User: The target is Prophage pi2 protein 38 from Clostridia, and the starting binder is a nanobody; each chain is numbered from 1 along the sequence shown.

Target sequence: MTQPEFYNLIQSAGYPVVYHSFKASEEDPTKPPYIIYLITGSNNIGADNKVKVKINKYRVELYTSKKDLEAEQSLENVFDNASIFYDKVEVYIDTESMLQIIYEVEI

Starting binder sequence: QVQLVESGGGLVQVGGSLRLSCVVSGSDFSTSYVGWYRQAPGKRREMVADIASNGKINYAGSVKGRFTISRDNAKKTSYLQMNNVKPEDTGVYYCRLLYMENYWGQGTQVTVSS

Backbone model:
């Protein structure tokens, strides 16, 4: 799935989506819940010394001000309805007083 | 190039109304998050209202019931209707577009006078 296609998919969860491509020097006034995503690499399927299927690795981070099952469910429904496998990790960010839900997706 | 041009700012009396416009070029506006933010002198830029790509609308508590955000996809334009304005609404109002990247307009000044 191309980056534009993936962006369109995850923004359908109904929260702001920002690409995490820049240093923290740029202040973003976006309030939780919001989604940050980035491309972390590729895991392409090859044959005959060529790329046959292009697969991107996406890291999708959902930020919430407290545990927010509705926000998690909204994003997970997007993945489930698209038949996308994901791994999930939850992290609390003490310095921001925010919950970070990290989804690892290969598509 | 994505460009955002705000207009409609100016001087307005307390309790009055003003309509801001943001014309977007160079982007697929219909699938984008669009938002209105404001910045008073010496303060951080804050969200006023936004529309997610799925049409969900949110307002800051301080403007809820007084301001209305809308979009016209055919004209690639977002509107912020400001009713019953207060002195606290004074500031520079910025249009924001989120599609793949974060885009800001140059801002339009709104000044509420008594």
């Amino acid at each position: 799935m191309t980056q534009p296609e993936f962006y369109n998919l995850i923004q359908s969860a109904g929260y702001p989506v920002v690409y995490h491509s820049f240093k923290a020097s740029e202040e973003d006034p976006t309030k939780p819940p919001y989604i940050i995503y980035l491309i972390t690499g590729s895991n392409n399927i090859g044959a005959d010394n060529k790329v046959k299927v292009k697969i991107n690795k996406y890291r999708v981070e959902l930020y919430t001000s407290k545990k927010d099952l509705e926000a998690e469910q909204s994003l997970e429904n997007v993945f489930d309805n698209a038949s996308i496998f994901y791994d999930k990790v939850e992290v609390y960010i003490d310095t921001e007083s925010m919950l970070q839900i990290i989804y690892e997706v290969e598509i | 190039q994505v460009q955002l041009v705000e207009s409609g700012g100016g001087l307005v009396q307390v309790g009055g109304s003003l309509r801001l416009s943001c014309v977007v070029s160079g982007s697929d506006f219909s699938t984008s998050y669009v938002g209105w933010y404001r910045q008073a002198p010496g303060k951080r830029r804050e969200m006023v209202a936004d529309i997610a790509s799925n049409g969900k609308i949110n307002y800051a508590g301080s403007v809820k019931g007084r301001f209305t955000i809308s979009r016209d996809n055919a004209k690639k334009t977002s509107y912020l209707q400001m009713n019953n304005v207060k002195p606290e609404d004074t500031g520079v109002y910025y249009c924001r577009l989120l599609y793949m990247e974060n885009y800001w307009g140059q801002g339009t000044q709104v000044t509420v006078s008594s």

Every structure and every change in binding discussed here is computed by a prediction model, and none has been measured in a lab.

The first design is S53R, in the CDR2 loop. Is it predicted to compromise binding relative to the baseline?

Model: Ser53 of the binder uses its small side chain to hydrogen-bond the backbone of the target's Gln11, and it also rests against that residue. Yes, the swap is predicted to compromise binding, and by a large margin, so the starting design remains the baseline. The model finds no placement for Arg53 that it trusts. A likely reason is size: arginine is far bulkier than serine, and it brings a positive charge as well.

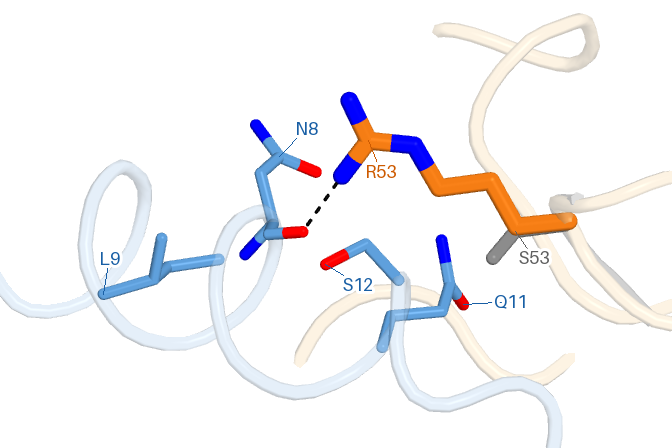
S53R in close-up, with the old side chain in gray, the new one in orange and the target's Asn8, Leu9, Gln11 and Ser12 in blue. Only one of the repeated predictions is pictured each time, with dashes for its possible hydrogen bonds; the text goes by what most predictions agree on, which may be fewer bonds.

User: Next is R96T, in CDR3. Is it expected to confer improved recognition of the target?

Model: Arg96 forms a salt bridge with the target's Asp28 and a hydrogen bond to Thr30. No, predicted recognition worsens greatly, and the baseline stays. Thr96 has no reliable modelled position. Threonine is polar but uncharged, so it cannot replace the salt bridge to Asp28, which probably accounts for much of the drop.

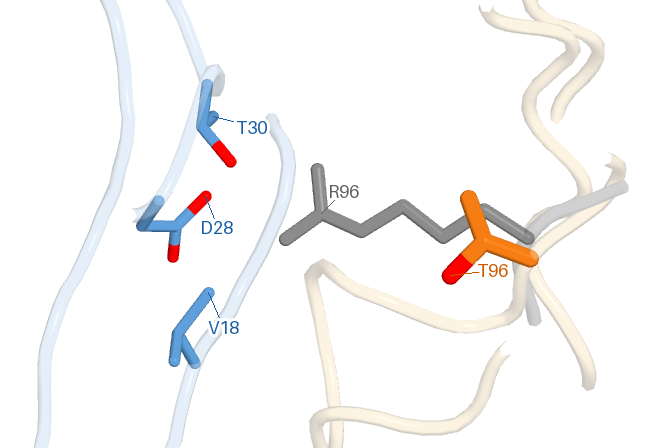
R96T, laid onto the earlier design's pose, beside the target's Val18, Asp28 and Thr30.

User: Then L98R, also in CDR3. Is predicted binding gained or reduced?

Model: Leu98 sits against Pro16 and Val18 of the target, while its backbone hydrogen-bonds Tyr7. Binding is predicted to be sharply reduced, so L98R is dropped. The model cannot place Arg98 with confidence. Leucine suits the nonpolar surface of a proline and a valine, and a charged side chain is likely to be a poor substitute there.

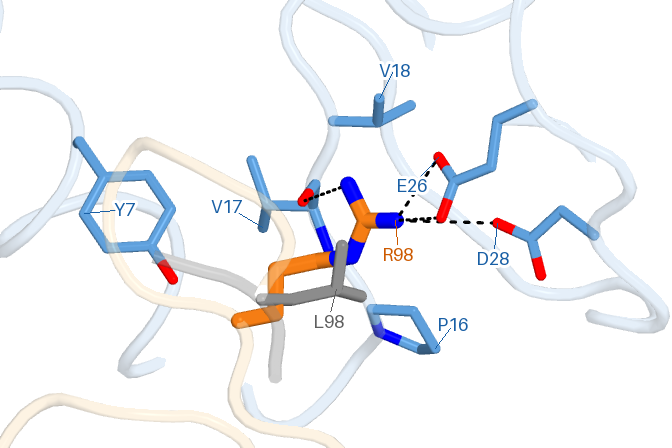
L98R near the target's Tyr7, Pro16, Val17, Val18, Glu26 and Asp28.

User: Back in CDR2, take N54L. Would you label it a predicted gain, loss or neutral?

Model: Asn54 makes only faint contact with the target's Ser12, Ala13 and Gly14. The label is loss, and a large one by prediction; the baseline is unchanged. No dependable pose emerges for Leu54. So slight a set of contacts doesn't explain so large a fall. The swap does trade a polar side chain for a greasy one of similar size, which may be part of it.

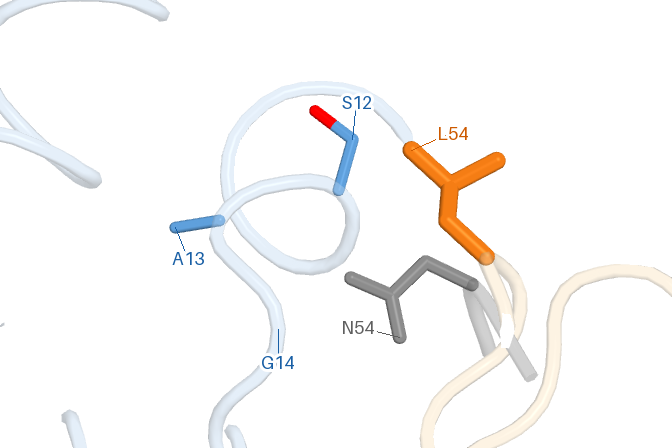
N54L beside the target's Ser12, Ala13 and Gly14.

User: What about S32I, in CDR1? Is it predicted to make this a weaker binder of the target?

Model: Ser32 just grazes the target's Gln11. Yes, weaker, by a plain margin, and the baseline holds. Ile32 is not positioned with any certainty. Isoleucine is larger than serine and has no polar group to offer near a polar glutamine, so a mismatch is plausible, though the contacts alone don't settle it.

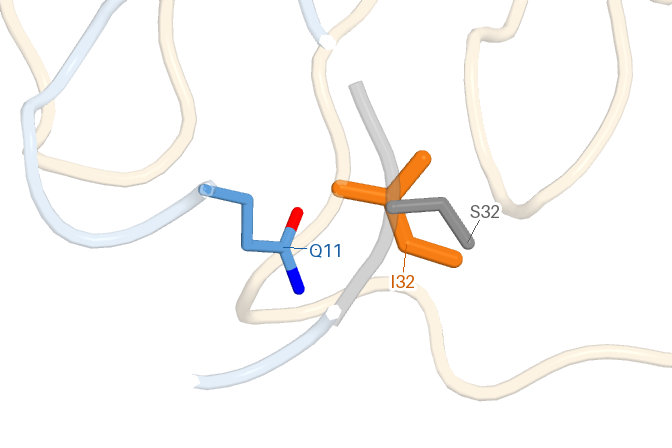
S32I near the target's Gln11.

User: Return to position 96 with R96L. Does this design outperform the baseline in the predictions?

Model: The residue being replaced is again the arginine that pairs with the target's Asp28 and hydrogen-bonds Thr30. No, it underperforms badly, and Arg96 is kept. As with threonine, the new side chain has no trustworthy placement. Leucine has neither charge nor hydrogen-bonding ability, so it can take over neither of arginine's contacts.

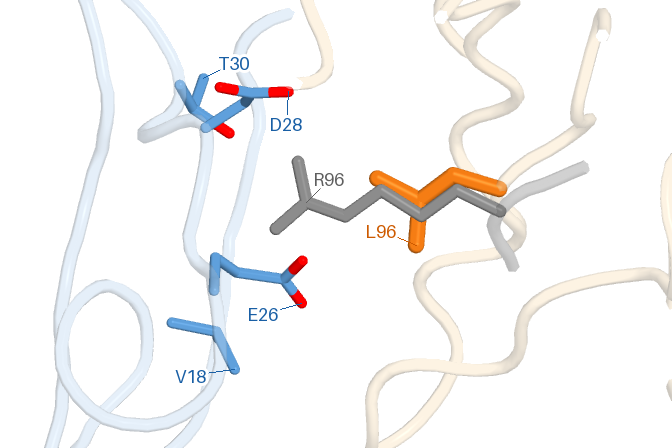
R96L with the target's Val18, Glu26, Asp28 and Thr30.

User: Now Y33I, in CDR1. Is it predicted to compromise binding relative to the baseline?

Model: Tyr33 lies against the target's Pro16. No, it is predicted to match the baseline, with little to separate the two, so the start is still the design to beat. Ile33 touches both Tyr15 and Pro16. Elsewhere, the binder's Asn102 gains a hydrogen bond to Asp28, while Thr31 loses its backbone hydrogen bond to Gln11, Ser53 its packing on Gln11, and Arg96 its salt bridge with Asp28. Isoleucine is nonpolar enough to suit a proline, which may be why the swap is tolerated.

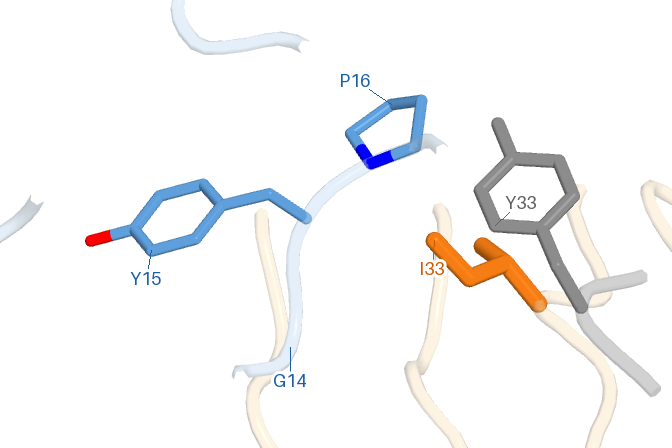
Y33I against the target's Gly14, Tyr15 and Pro16.

User: Next, two CDR2 swaps made together: S53L + K56V. Do they confer improved recognition, as predicted?

Model: Ser53 hydrogen-bonds the backbone of the target's Gln11 and rests on that residue; Lys56 has only light contact with Gly14 and Tyr15. No, recognition is predicted to worsen by a wide margin, and neither swap is kept. Both new side chains lack a confident position. Leucine cannot make serine's side-chain hydrogen bond, which may contribute, but this design can't divide the blame between the two positions.

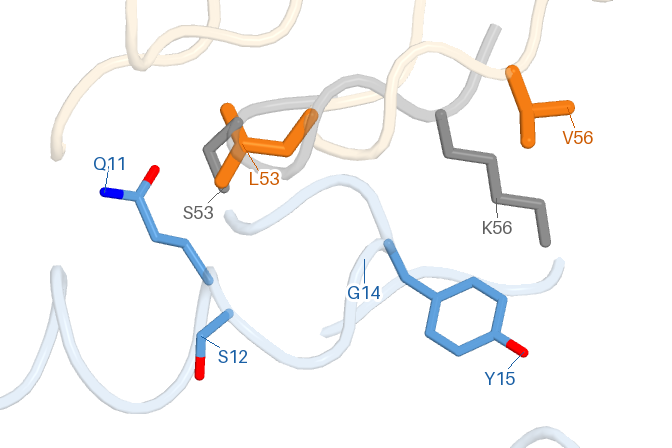
S53L + K56V near the target's Gln11, Ser12, Gly14 and Tyr15.

User: Position 54 again, this time N54W. Is predicted binding gained or reduced?

Model: Asn54 is the residue with faint contacts to the target's Ser12, Ala13 and Gly14. Binding is heavily reduced in the prediction, and the baseline keeps its asparagine. Trp54 has no settled pose. Tryptophan is much larger than asparagine and mostly nonpolar. Since leucine, which is close to asparagine in size, also does very badly here, bulk alone is unlikely to be the whole story.

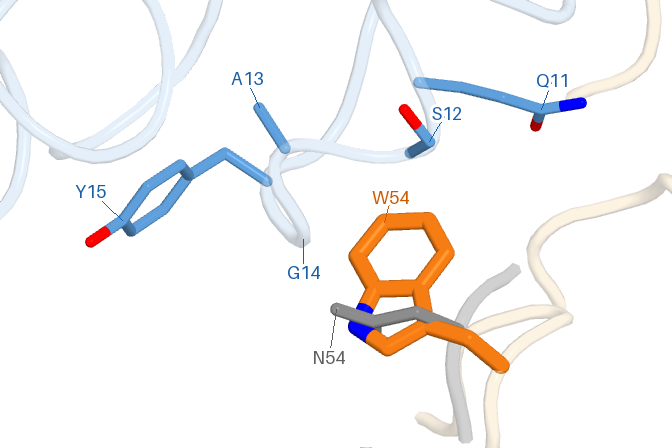
N54W, laid onto the earlier design's pose, with the target's Gln11, Ser12, Ala13, Gly14 and Tyr15.

User: How would you label R96P: predicted gain, loss or neutral?

Model: At stake once more are the salt bridge from Arg96 to the target's Asp28 and the hydrogen bond to Thr30. Loss, and a large one by prediction; the baseline doesn't move. Pro96 cannot be placed reliably. Proline has no charge to pair with Asp28, and it is also unusually rigid, which could disturb the loop around it.

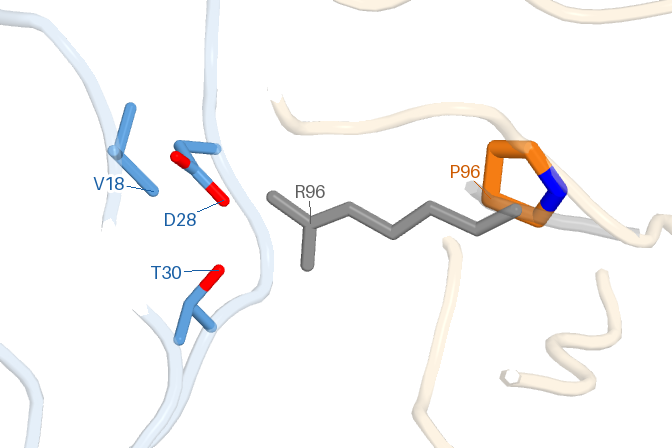
R96P, laid onto the earlier design's pose, beside the target's Val18, Asp28 and Thr30.

User: And L98N? Is this design predicted to be a weaker binder of the target?

Model: Leu98 packs on the target's Pro16 and Val18, with its backbone hydrogen-bonded to Tyr7. Yes, weaker, by a clear margin though not a huge one, so leucine stays. The model is unsure where Asn98 goes. Asparagine is polar, and that probably fits the nonpolar proline and valine less well than leucine does.

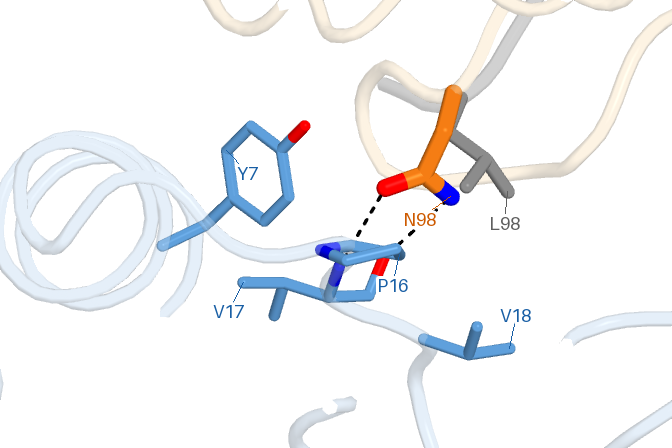
L98N near the target's Tyr7, Pro16, Val17 and Val18.

User: Here is another pair, K56H + R96M, spanning CDR2 and CDR3. Does it outperform the baseline in the predictions?

Model: Lys56 lightly touches the target's Gly14 and Tyr15, while Arg96 holds Asp28 through a salt bridge and Thr30 through a hydrogen bond. No, it underperforms by a wide margin, and both swaps are discarded. Neither His56 nor Met96 gets a confident pose. Methionine is long but uncharged, so the pairing with Asp28 is again unavailable. The effect of K56H can't be separated out.

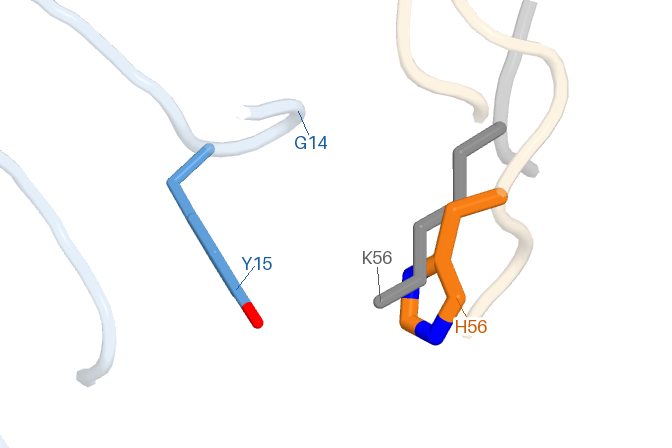
The K56H part of the pair, with the target's Gly14 and Tyr15.

User: Position 33 once more, now Y33F. Is it predicted to compromise binding relative to the baseline?

Model: Tyr33 packs on the target's Pro16, with no hydrogen bond seen from its hydroxyl. No, it is a predicted improvement, and Y33F is carried forward as the new baseline. Phe33 reaches both Tyr15 and Pro16. Ser53 loses its packing on Gln11 and Tyr99 its packing on Asn8, so the gain isn't a matter of more contacts overall. Phenylalanine keeps the aromatic ring and drops a polar group, which plausibly suits this patch.

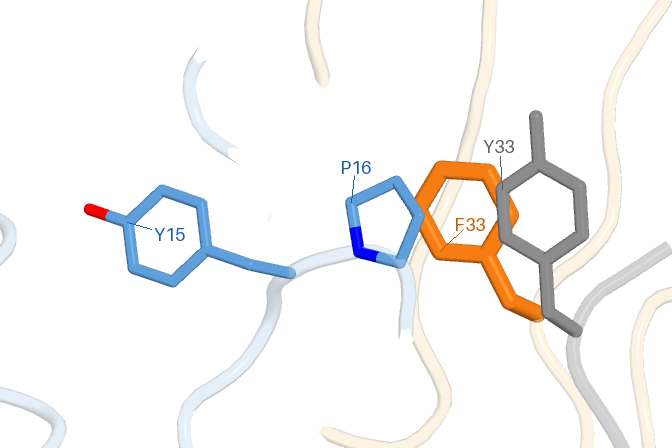
Y33F against the target's Tyr15 and Pro16.

User: On that baseline, try Y99D + M100F in CDR3. Do they confer improved predicted recognition?

Model: Tyr99 packs on the target's Tyr7 and hydrogen-bonds Asn8; Met100 packs on Pro4 and Tyr7 and makes a backbone hydrogen bond to Tyr7. No, recognition is predicted to worsen plainly, so both original residues stay. Asp99 keeps only a backbone hydrogen bond to Tyr7, whereas Phe100 packs on Gln3, Pro4 and Tyr7. The loss of tyrosine's aromatic ring at 99 may matter, but the two swaps were not tested apart.

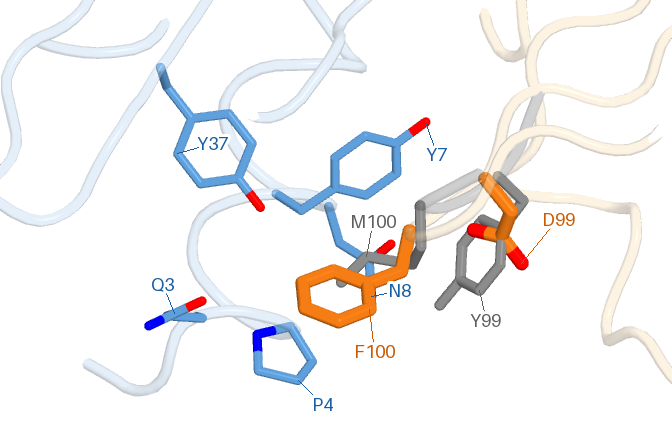
Y99D + M100F near the target's Gln3, Pro4, Tyr7, Asn8 and Tyr37.

User: Now T31N, in CDR1. Is predicted binding gained or reduced?

Model: In the current baseline, Thr31 only brushes the target's Asn8 and Gln11. Gained, by a plain margin in the prediction, so T31N joins Y33F in the baseline. Asn31 packs on Asn8. Asparagine's polar amide is a reasonable match for the similar side chains of Asn8 and Gln11, which may explain the gain.

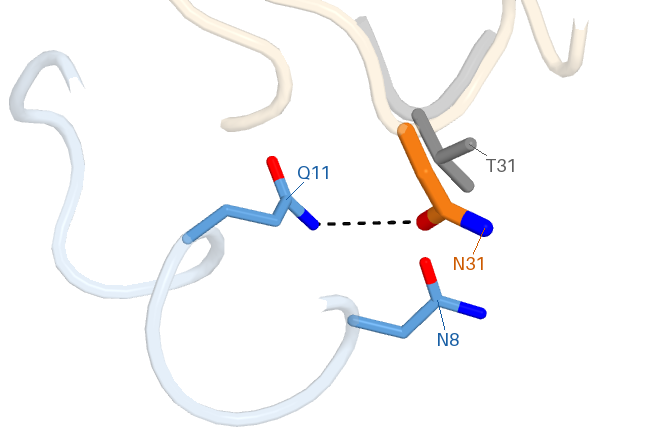
T31N beside the target's Asn8 and Gln11.

User: Consider F33L + S53R on this new baseline. Predicted gain, loss or neutral?

Model: Phe33 packs on the target's Tyr15 and Pro16, and Ser53 hydrogen-bonds Gln11. Loss, and a large one by prediction; the baseline stands. Leu33 keeps Pro16 but gives up Tyr15. Arg53 both hydrogen-bonds and packs on Gln11, and Asn31 adds a backbone hydrogen bond to the same residue. Those contacts don't explain so steep a drop. S53R also did very badly alone on the starting design, but the share due to F33L is unknown.

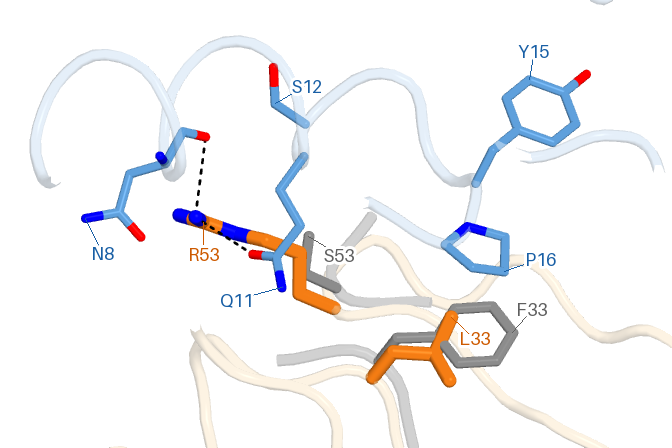
F33L + S53R with the target's Asn8, Gln11, Ser12, Tyr15 and Pro16.

User: Next, L98V + N102I, both in CDR3. Is this design predicted to be a weaker binder of the target?

Model: Leu98 now packs on the target's Pro16, Val18 and Phe22, and Asn102 has slight contact with Phe22. No, a stronger one, by a plain margin in the prediction, and both swaps enter the baseline. Val98 keeps Pro16 only, while Ile102 packs on Val18. One nonpolar residue seems to take up a contact the other gives up, which would suit this greasy patch. The pair shares the credit, since neither swap was tried alone.

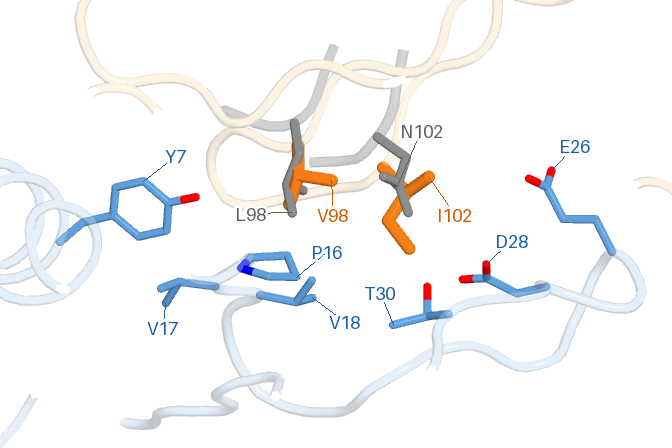
L98V + N102I near the target's Tyr7, Pro16, Val17, Val18, Glu26, Asp28 and Thr30.

User: In CDR2, take A52T. Does it outperform the baseline in the predictions?

Model: Ala52 packs on the target's Gly14. No, it underperforms plainly, and alanine is kept. Thr52 still packs on Gly14, but Lys56 of the binder no longer packs on Tyr15. Threonine is larger than alanine and may crowd its surroundings, though that is only an inference.

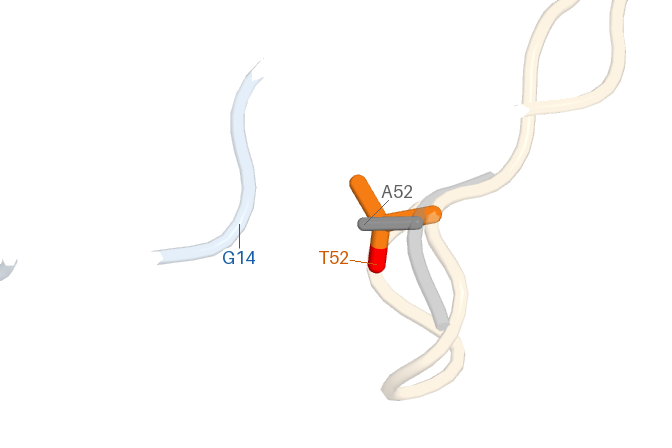
A52T beside the target's Gly14.

User: And N31T, which puts threonine back at position 31. Is it predicted to compromise binding relative to the baseline?

Model: Asn31 packs on the target's Asn8 and hydrogen-bonds Gln11. Yes, it compromises binding by a plain margin in the prediction, and Asn31 stays. Thr31 swaps the roles, hydrogen-bonding Asn8 and packing on Gln11, while Tyr99 loses its own hydrogen bond to Asn8. That lost bond may be part of the cost. The result agrees with the earlier gain from T31N.

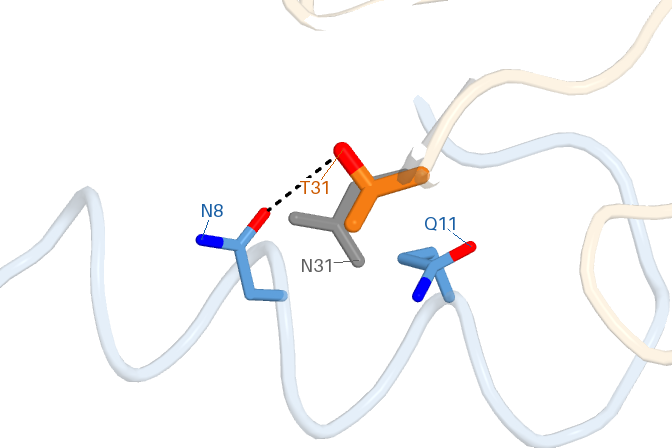
N31T beside the target's Asn8 and Gln11.

User: Which design stands as the overall best, and how does it compare with the start?

Model: It is the baseline carrying T31N + Y33F + L98V + N102I, predicted to bind far better than the starting design, with a confidently modelled interface.

Final binder sequence: QVQLVESGGGLVQVGGSLRLSCVVSGSDFSNSFVGWYRQAPGKRREMVADIASNGKINYAGSVKGRFTISRDNAKKTSYLQMNNVKPEDTGVYYCRLVYMEIYWGQGTQVTVSS

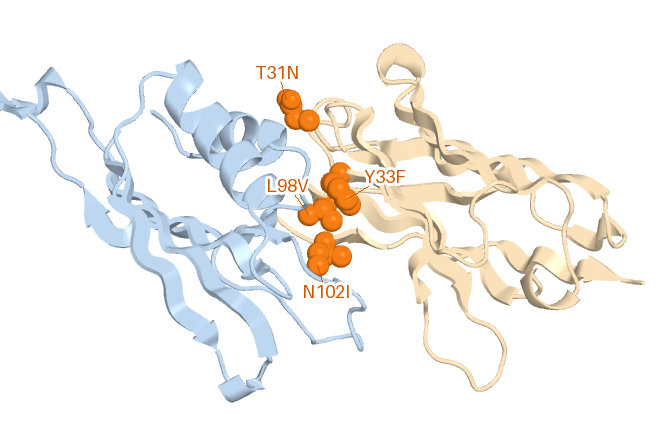
The whole final complex, with the target in pale blue, the binder in pale orange and the side chains that differ from the start as orange spheres.

User: So what does this target want from a binder?

Model: The predictions favor a positive charge at 96, facing the target's Asp28 and Thr30. Arginine's replacements by threonine, leucine and proline all did very badly, as did methionine alongside K56H. One caution is that Y33I lost the modelled salt bridge at no predicted cost, so that single contact isn't the whole explanation.

Around the target's Tyr15, Pro16 and Val18, they favor nonpolar side chains. At 33, phenylalanine beats tyrosine, and isoleucine merely equals tyrosine. At 98, arginine and asparagine both hurt; valine is good in company with isoleucine at 102, but untested without it.

Near Asn8 and Gln11, small or medium polar residues do best: asparagine over threonine at 31, supported in both directions, and serine at 32 and 53. Avoid arginine at 53, and be wary of leucine there, which was tried only with K56V. Keep asparagine at 54, where leucine and tryptophan both failed badly for reasons the contacts don't show, and alanine at 52, next to Gly14.

Some positions remain open. Tyr99 and Met100 cover Pro4, Tyr7 and Asn8, but were changed only together, and Lys56, which packs on Tyr15, was never changed alone. Tyr37 and Trp104 both pack on Pro29 and were never varied, so their contacts are a reason to leave them in place, not proof that they are needed.